Side-chain swaps in a minibinder against a HIT domain protein

How can a small helical protein cover greasy side chains while satisfying the polar groups that lie among them? That is the problem at this site on a HIT domain-containing protein from Hyphomicrobiales, where valine, leucine, isoleucine and phenylalanine sit beside threonine-rich loops and exposed backbone. Nothing here was measured, and every structure and outcome comes from a prediction.

The target sequence, possibly one domain of the full protein, is: MTDAKNQLSNTGLHAPGCVFCALRDTPNVVARNELTFAVRDTTPVTHLHTLVLPCRHAATYFDLTESELAAANELLRHLRLEIMKADPSVKGFNVGANIGLVSGQTIFHCHIHLIPRREGDVPDPLGGVRAVIPDKMRY

The starting binder, 94 residues long, is: QRRRRDRLKVRADASEDEVFVFLYQFFGLGAYYRLQKVRVRAEAGADPDEQERRFRALYRQALSEIEDPESRAALRRFFAQQLRRLREIHRRQQ

Co-folded model of the target and the binder:
Amino acid sequence: MTDAKNQLSNTGLHAPGCVFCALRDTPNVVARNELTFAVRDTTPVTHLHTLVLPCRHAATYFDLTESELAAANELLRHLRLEIMKADPSVKGFNVGANIGLVSGQTIFHCHIHLIPRREGDVPDPLGGVRAVIPDKMRY
Amino acid sequence: QRRRRDRLKVRADASEDEVFVFLYQFFGLGAYYRLQKVRVRAEAGADPDEQERRFRALYRQALSEIEDPESRAALRRFFAQQLRRLREIHRRQQ
């Protein structure tokens, strides 16, 4: 628990009081690479809803470095394939992040949502992410 | 789902991180979203008495769902720490 652990805390790699920092090095992680890790959302929108997060305590999607963005994308692509293999009923995904309080972000450690979608999970899925403003989903 | 979470326990002397992991597993991230909403509103200057009342309501509900005595003790200590942080936010805005 020497200099390496202190360096992680001092460089923003771990913030006290952050659930995602606390999860990073636990068996709850379902996938990882050098700069990112993934956990399930335990209040899922759909079955197998997964979060991809930087290992560093970076507040928002726009705070990610280019290397972190590449690592996050790699992990998203990996998880898509693993999820579809584990559950062949998955036919699509929504991917997104809430950036800032006005957009609904309440935990300021960046987490990218990977939400599996299945035929019939809503009556009419057309509009997709437009539903962030509910009256604008229909067009 | 309920039976699976009822096997989850945490030691009374668990670290803050260990309690966060326990709460994630037991209640899900929705509980964290609600707790964070109280803190964010307090930092934005919302009425401190109201935010403290909301915090205490969340704590009471969480505690009522946990039967294990050690887990209950860890949760009491964890929420006392979080309440102190909430009150510090209020003092800084005086």
């Amino acid at each position: 628990m020497t200099d390496a652990k202190n360096q992680l805390s001092n460089t923003g790699l771990h913030a006290p009081g952050c659930v995602f920092c606390a999860l990073r090095d636990t068996p709850n992680v379902v996938a990882r690479n050098e700069l990112t890790f993934a956990v399930r959302d335990t209040t899922p929108v759909t079955h197998l809803h997964t979060l991809v997060l930087p290992c560093r305590h970076a507040a928002t999607y726009f705070d990610l470095t280019e290397s972190e963005l590449a690592a996050a994308n790699e992990l998203l692509r990996h998880l898509r394939l693993e999820i579809m293999k584990a559950d062949p009923s998955v036919k699509g995904f929504n991917v997104g992040a809430n950036i800032g309080l006005v957009s609904g972000q309440t935990i300021f450690h960046c987490h990218i949502h990977l939400i599996p979608r299945r035929e019939g999970d809503v009556p009419d899925p057309l509009g997709g992410v437009r539903a962030v403003i509910p009256d604008k989903m229909r067009y | 789902q309920r039976r699976r979470r009822d096997r989850l326990k945490v030691r009374a002397d668990a670290s803050e991180d260990e309690v966060f992991v326990f709460l994630y597993q037991f209640f899900g991230l929705g509980a964290y979203y609600r707790l964070q909403k109280v803190r964010v509103r307090a930092e934005a200057g919302a009425d401190p008495d109201e935010q403290e009342r909301r915090f205490r309501a969340l704590y009471r509900q969480a505690l009522s769902e946990i039967e294990d005595p050690e887990s209950r003790a860890a949760l009491r200590r964890f929420f006392a720490q979080q309440l102190r942080r909430l009150r510090e936010i209020h003092r800084r805005q005086q």

The binder meets the target with its first two helices and the turn between them. Swaps always refer to the binder, and each mutant is compared with the reference, meaning the best design up to that point.

What does Y33T do in the second helix, where the tyrosine hydrogen bonds to target D41 and rests against target I107? It is predicted to be very damaging. Threonine touches only target T106, and binder Y24 and L29 lose backbone hydrogen bonds to target T42 and T43, respectively. The short side chain probably cannot reach far enough to brace this part of the interface.

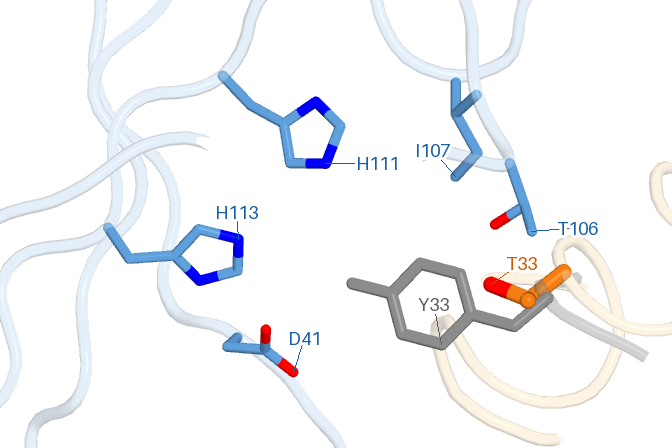
Y33T near target D41, T106 and I107, with the old side chain in gray, the new one in orange and target residues in blue. Here and below, any dashes link polar atoms that lie close in one sampled model; the text goes by what most predictions agree on, which may be fewer bonds.

How does Y32M fare next door, replacing a ring that lies against target V19 and I107? It scores far above the start and becomes the reference. Methionine keeps only the V19 contact, while binder E16 gains a hydrogen bond to the backbone of target G17. A slim, flexible chain may let the helices settle more comfortably around the valine.

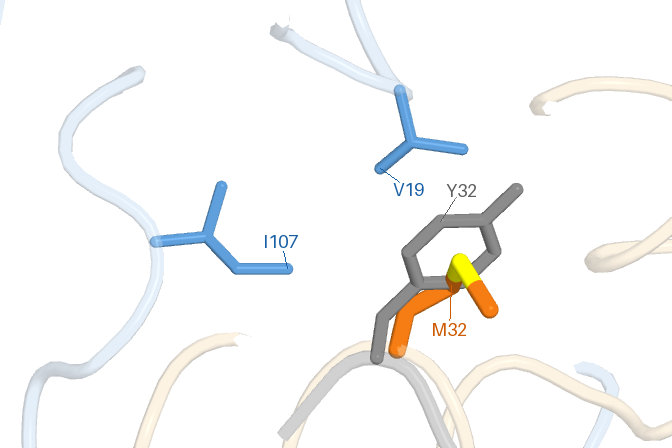
Y32M beside target V19 and I107.

What happens with Y24F in the first helix? The tyrosine contacts target L23, N28 and T42 and hydrogen bonds to the backbone of target R40. The mutant scores below the reference. Phenylalanine keeps the packing but has no hydroxyl for R40, and the backbone bonds from binder positions 24 and 29 to target T42 and T43, respectively, also go. The hydroxyl seems to hold this region in register.

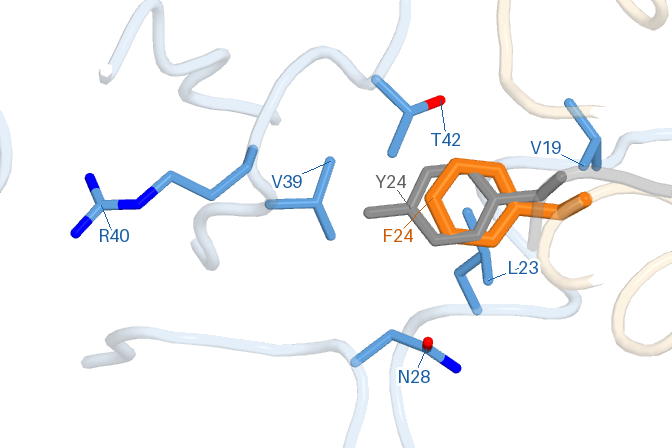
Y24F among target L23, N28, R40 and T42.

What about G28S, in the turn where glycine only grazes target T42 and T43? The swap is predicted to be damaging. Serine contacts T42 and hydrogen bonds to T43, but binder Y24 and L29 each give up a backbone bond to this threonine pair. Glycine permits backbone shapes that other residues find costly, so a side chain may distort the turn.

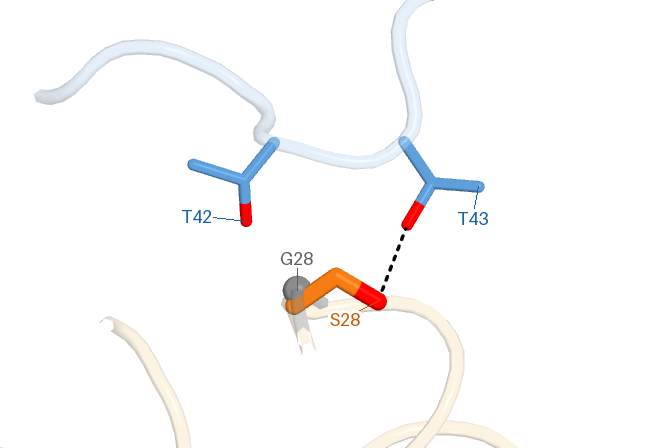
G28S next to target T42 and T43.

How does Y24E compare, putting an acid where the ring lies across target L23, N28 and T42? It falls far below the reference. Glutamate touches L23 and hydrogen bonds to N28 and T42, yet the link to target R40 disappears, as does the bond from binder Q25 to target N28. The new polar contacts probably cannot repay the loss of the ring and the partial burial of a charge.

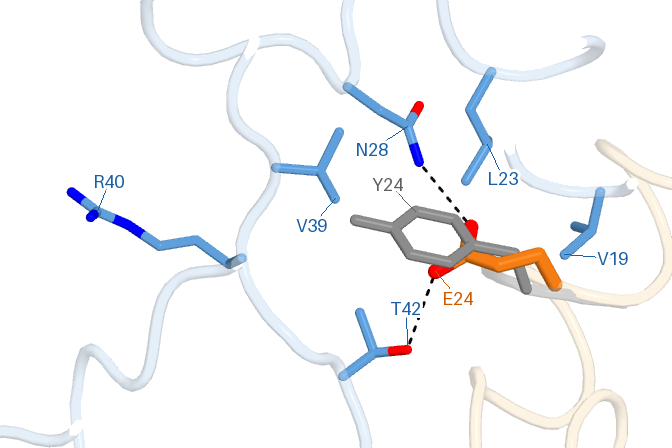
Y24E with target L23, N28, R40 and T42.

What follows from F20L, where the binder's first helix sets a phenyl ring against target G17 and V19? This swap is predicted to be advantageous, and it joins Y32M in the reference. Leucine keeps both contacts and adds target A22, although binder E16 loses its bond to G17. A branched chain may follow this helical surface better than a flat ring does.

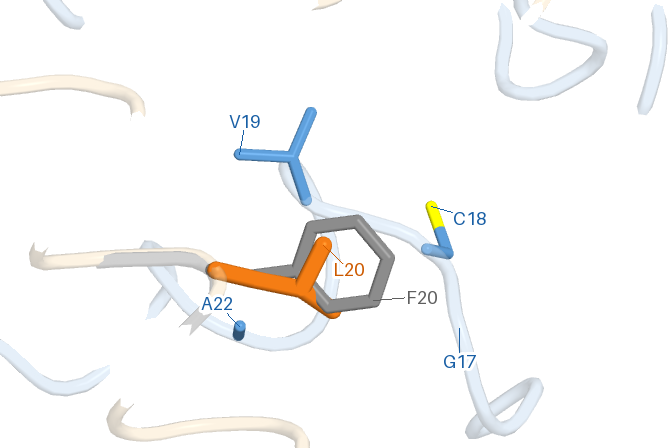
F20L against target G17, V19 and A22.

Does F27Y matter, at the end of the first helix where the ring just brushes target T43? It is predicted to be tolerated, scoring about level with the reference, and is not carried forward. Tyrosine stays equally peripheral, while binder Y24 picks up a contact with target V39. The added hydroxyl apparently finds no partner on the target.

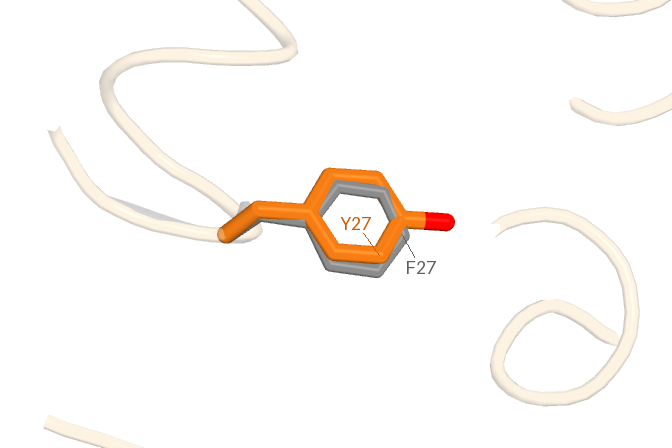
F27Y, with no target residue near enough to be drawn.

What is the effect of L20V, given that leucine spans target G17, V19 and A22? The mutant scores far below the reference. Valine no longer reaches A22, and binder Y24 loses its backbone bond to target T42, although binder D17 gains a bond to the backbone of G17. Being hydrophobic is evidently not enough here, and length and branching probably matter too.

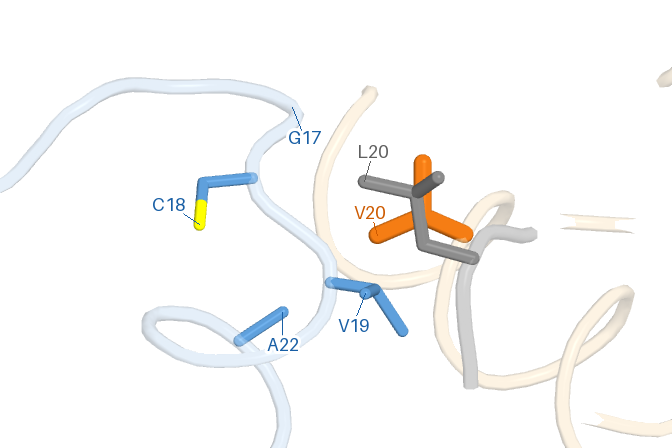
L20V facing target G17, V19 and A22.

How do the swaps in D17V/L20H/V21Q/G28L fare together? The old first-helix residues hydrogen bond to target H14 and cover target G17, V19, A22 and L23, while the glycine skirts target T42 and T43. The set is predicted to be severely damaging. The binder can no longer be placed reliably, so there are no new contacts to interpret. Polar groups on a greasy face are a plausible cause, but no single swap can be blamed.

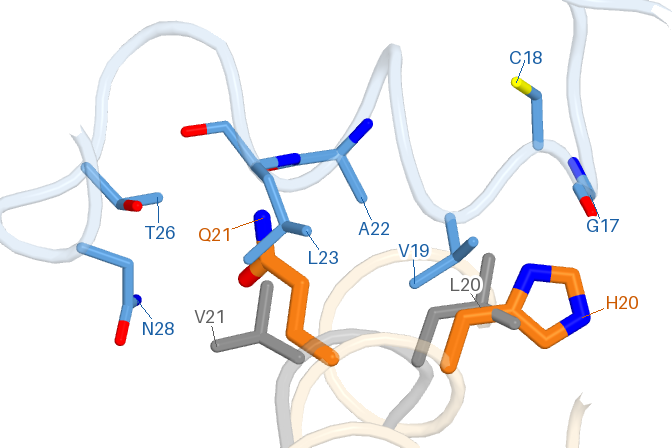
L20H and V21Q laid onto the earlier design's pose, near target V19, A22 and L23.

What does E16A/F26Y/L29Q/V40N bring? Binder E16 and F26 have little or no contact, V40 touches target L101, and L29 lies against target F20 and D41 while its backbone bonds to target T42 and T43. This mutant lands far below the reference. Of the leucine's contacts, glutamine retains only the T42 bond, and the asparagine merely skims target T106 and F108. Lost hydrophobic packing may explain the drop, though the effects are entangled.

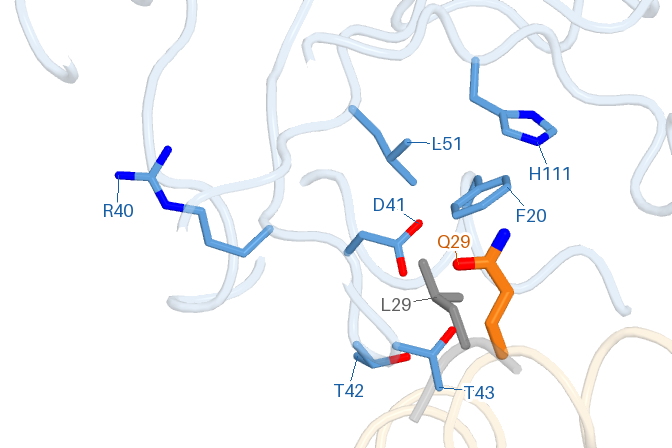
L29Q in the combined mutant, near target F20, D41, T42 and T43.

And what of L29Q alone, which takes the leucine at the start of the second helix away from target F20 and D41? It too is predicted to be very damaging. Glutamine turns to target T106 and H111 for hydrogen bonds and touches target I107, while binder Y24 loses its bonds to target R40 and T42. This swap could therefore account for the previous result, and it suggests that the spot beside target F20 needs a nonpolar occupant.

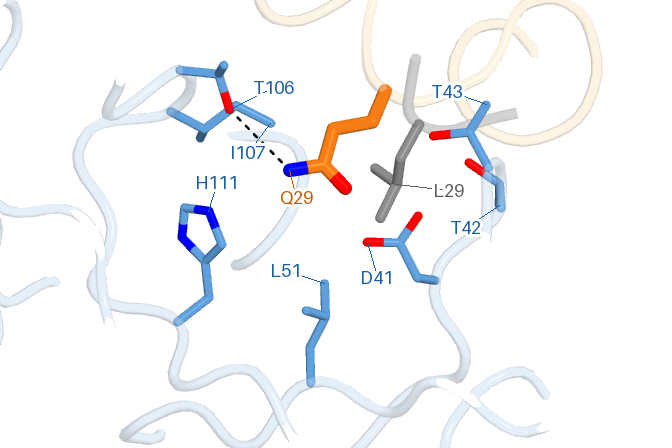
L29Q alone, with target T42, T106, I107 and H111.

Does the picture change with L29Q/Y33E/K37Y/A46G? In the reference, L29 meets target F20 and D41, Y33 now touches only target I107, K37 touches target T106, and A46 has no lasting contact. The score is again far below the reference. Glutamine keeps D41 and the backbone bonds, glutamate keeps I107, and the new tyrosine adds target L101. Position 29 still loses target F20, as in every L29Q mutant, which makes that loss a likely contributor.

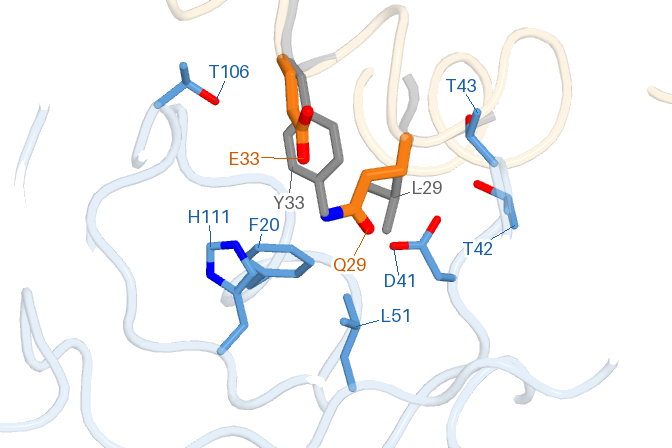
L29Q and Y33E near target F20, D41, T43 and T106.

How does G28S behave now that the binder carries L20, with the glycine still at the fringe of target T42 and T43? Once more it scores below the reference. Serine makes the same bond to T43, and binder Y24 and L29 lose the same backbone bonds. The repetition supports a local cost in the shape of the turn.

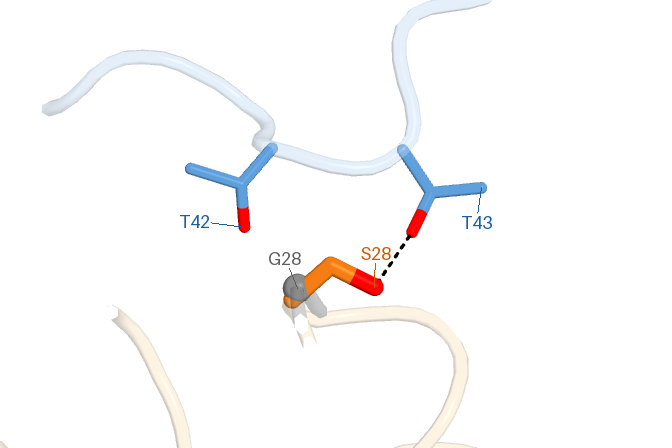
G28S in the L20 background, beside target T42 and T43.

What comes of D17I/L20Y/V21M/Q25H along the first helix? The original residues hydrogen bond to target H14 and N28 and cover target G17, V19, A22 and L23 in between. The combination is predicted to be highly damaging, and it yields no trustworthy arrangement of the complex. Adding bulk in the middle while altering both polar ends may spoil the fit, but there are no contacts to confirm this.

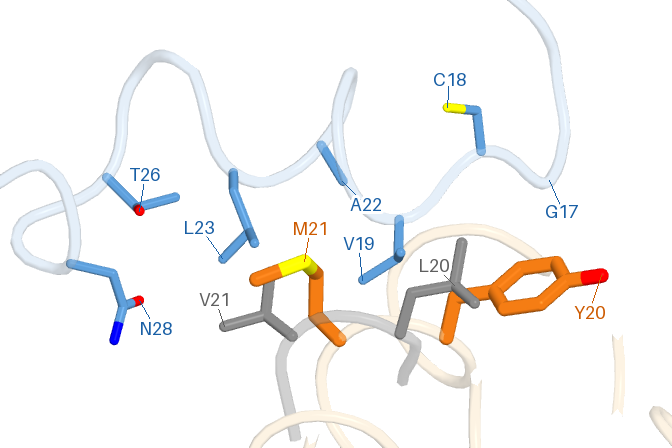
V21M and L20Y with target V19, A22 and L23.

What if F27S removes the ring that sits at the edge of target T43? The swap is predicted to be tolerated, with essentially no change, and the reference keeps F27. Serine has the same faint contact. Since phenylalanine, tyrosine and serine score alike, this side chain probably contributes little to the interface.

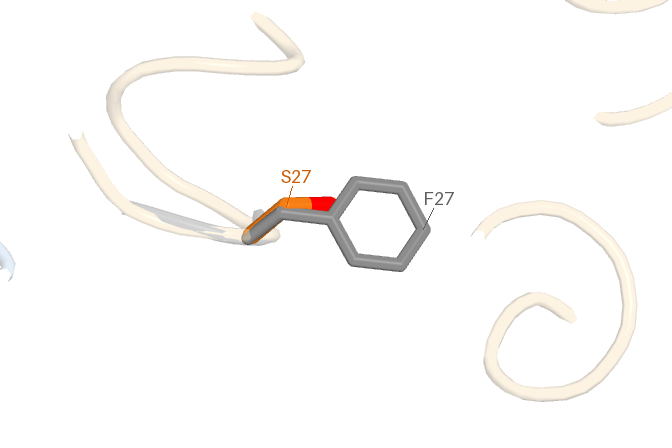
F27S, with no target residue within drawing distance.

Where does D17L rank, replacing an aspartate that hydrogen bonds to target H14 and touches target A22? It scores far below the reference. Leucine contacts both residues but cannot make the hydrogen bond, and binder Y24 loses its backbone bond to target T42. A directional link to the histidine may help to align the first helix.

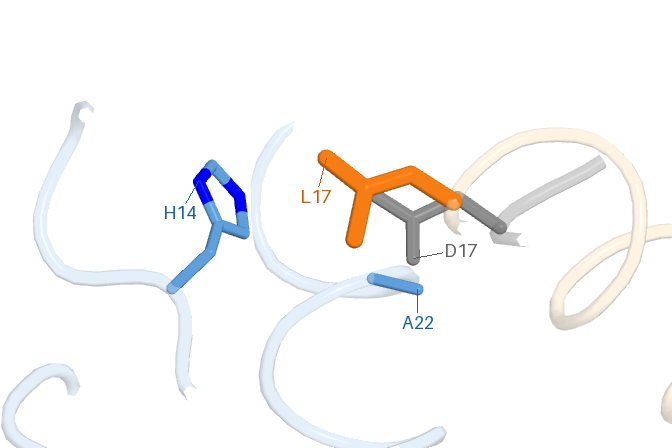
D17L beside target H14 and A22.

How does the site respond to Y24W, where tyrosine lies against target L23, N28 and T42 and bonds to the backbone of target R40? The larger ring is predicted to be very damaging. Tryptophan keeps the packing, adds target V19 and hydrogen bonds to T42, and binder Y33 gains a bond to target H111. Yet the R40 link and the residue's own backbone bond to T42 vanish, as with phenylalanine and glutamate. Tyrosine's geometry seems to count for more than extra contact.

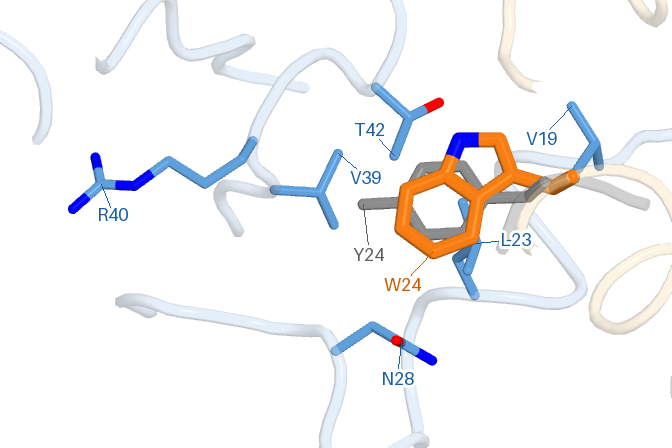
Y24W among target V19, L23, N28, R40 and T42.

What results from A31F/Y33E/V40N/I66V? Binder Y33 and V40 touch target I107 and L101, respectively, while A31 and I66 make no consistent contact. The mutant scores above the reference, and all four swaps are carried forward. Glutamate lies along target T106 and I107, and asparagine keeps L101 while hydrogen bonding to the backbone of T106, a residue that binder Q36 no longer touches. A closer fit to this loop may be responsible, but no swap is isolated, and Y33E and V40N each also occur in a low-scoring L29Q mutant.

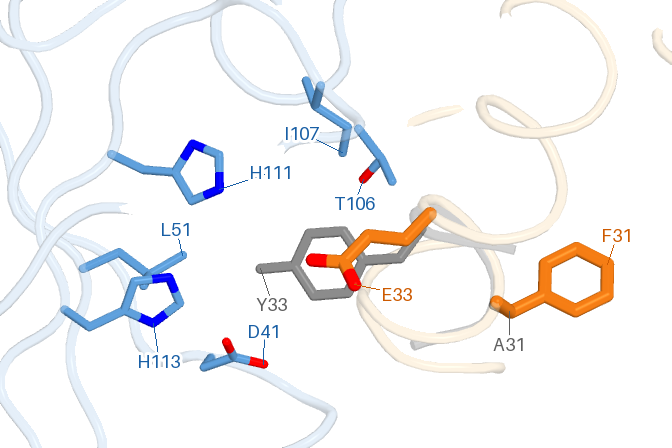
Y33E and A31F, with target D41, T106, I107 and H111.

How does E16D/L20I/G28N/M32Y compare? Binder E16 and G28 hardly reach the target, L20 covers target G17, V19 and A22, and M32 rests on V19. The set is predicted to be damaging. Tyrosine regains target I107 and bonds to the backbone of G17 and V19, and asparagine meets target T42, but isoleucine misses A22 and aspartate has no stable partner. Binder Y24 and L29 again lose backbone bonds to the target's threonine pair. These losses echo L20V and G28S, so they may outweigh the gains.

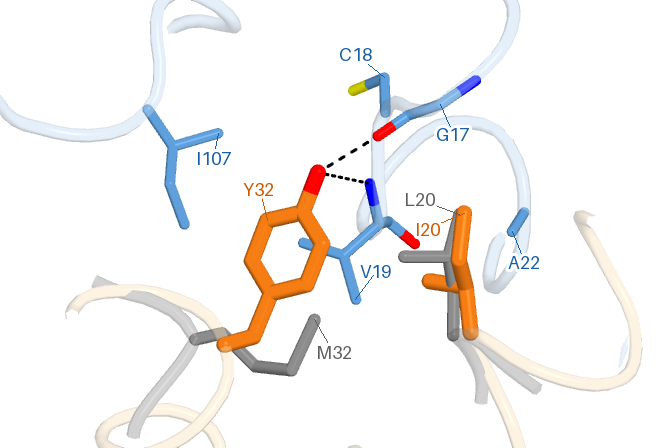
L20I and M32Y near target G17, V19, A22 and I107.

The best design overall carries F20L/A31F/Y32M/Y33E/V40N/I66V. It scores far above the start, and its interface is predicted with confidence. Its sequence is: QRRRRDRLKVRADASEDEVLVFLYQFFGLGFMERLQKVRNRAEAGADPDEQERRFRALYRQALSEVEDPESRAALRRFFAQQLRRLREIHRRQQ

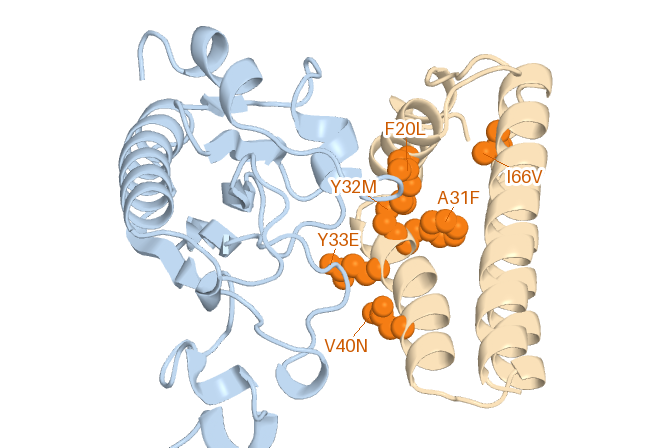
The final complex, with the target in pale blue, the binder in pale orange and side chains that differ from the start as orange spheres.

So what does this target want from a binder? On the first helix, the predictions favor D17 to hydrogen bond with target H14, leucine at 20 to reach across target V19 and A22, and tyrosine at 24 to combine ring packing with a bond to the backbone of target R40. Binder V21 and Q25 complete that face, though neither is tested alone. Around the turn, they favor G28 followed by a nonpolar L29 against target F20, with the binder's backbone bonding to target T42 and T43.

On the second helix, the predictions prefer methionine to tyrosine at 32, and they support E33 and N40 along the target's T106 loop as part of a set with F31 and V66. Position 27 appears permissive. They disfavor a short threonine at 33, glutamine at 29, valine at 20, leucine at 17, a side chain at 28 and every replacement tried for Y24. New side-chain hydrogen bonds tend to be a poor trade when they displace the existing backbone bonds to the target's T42 loop.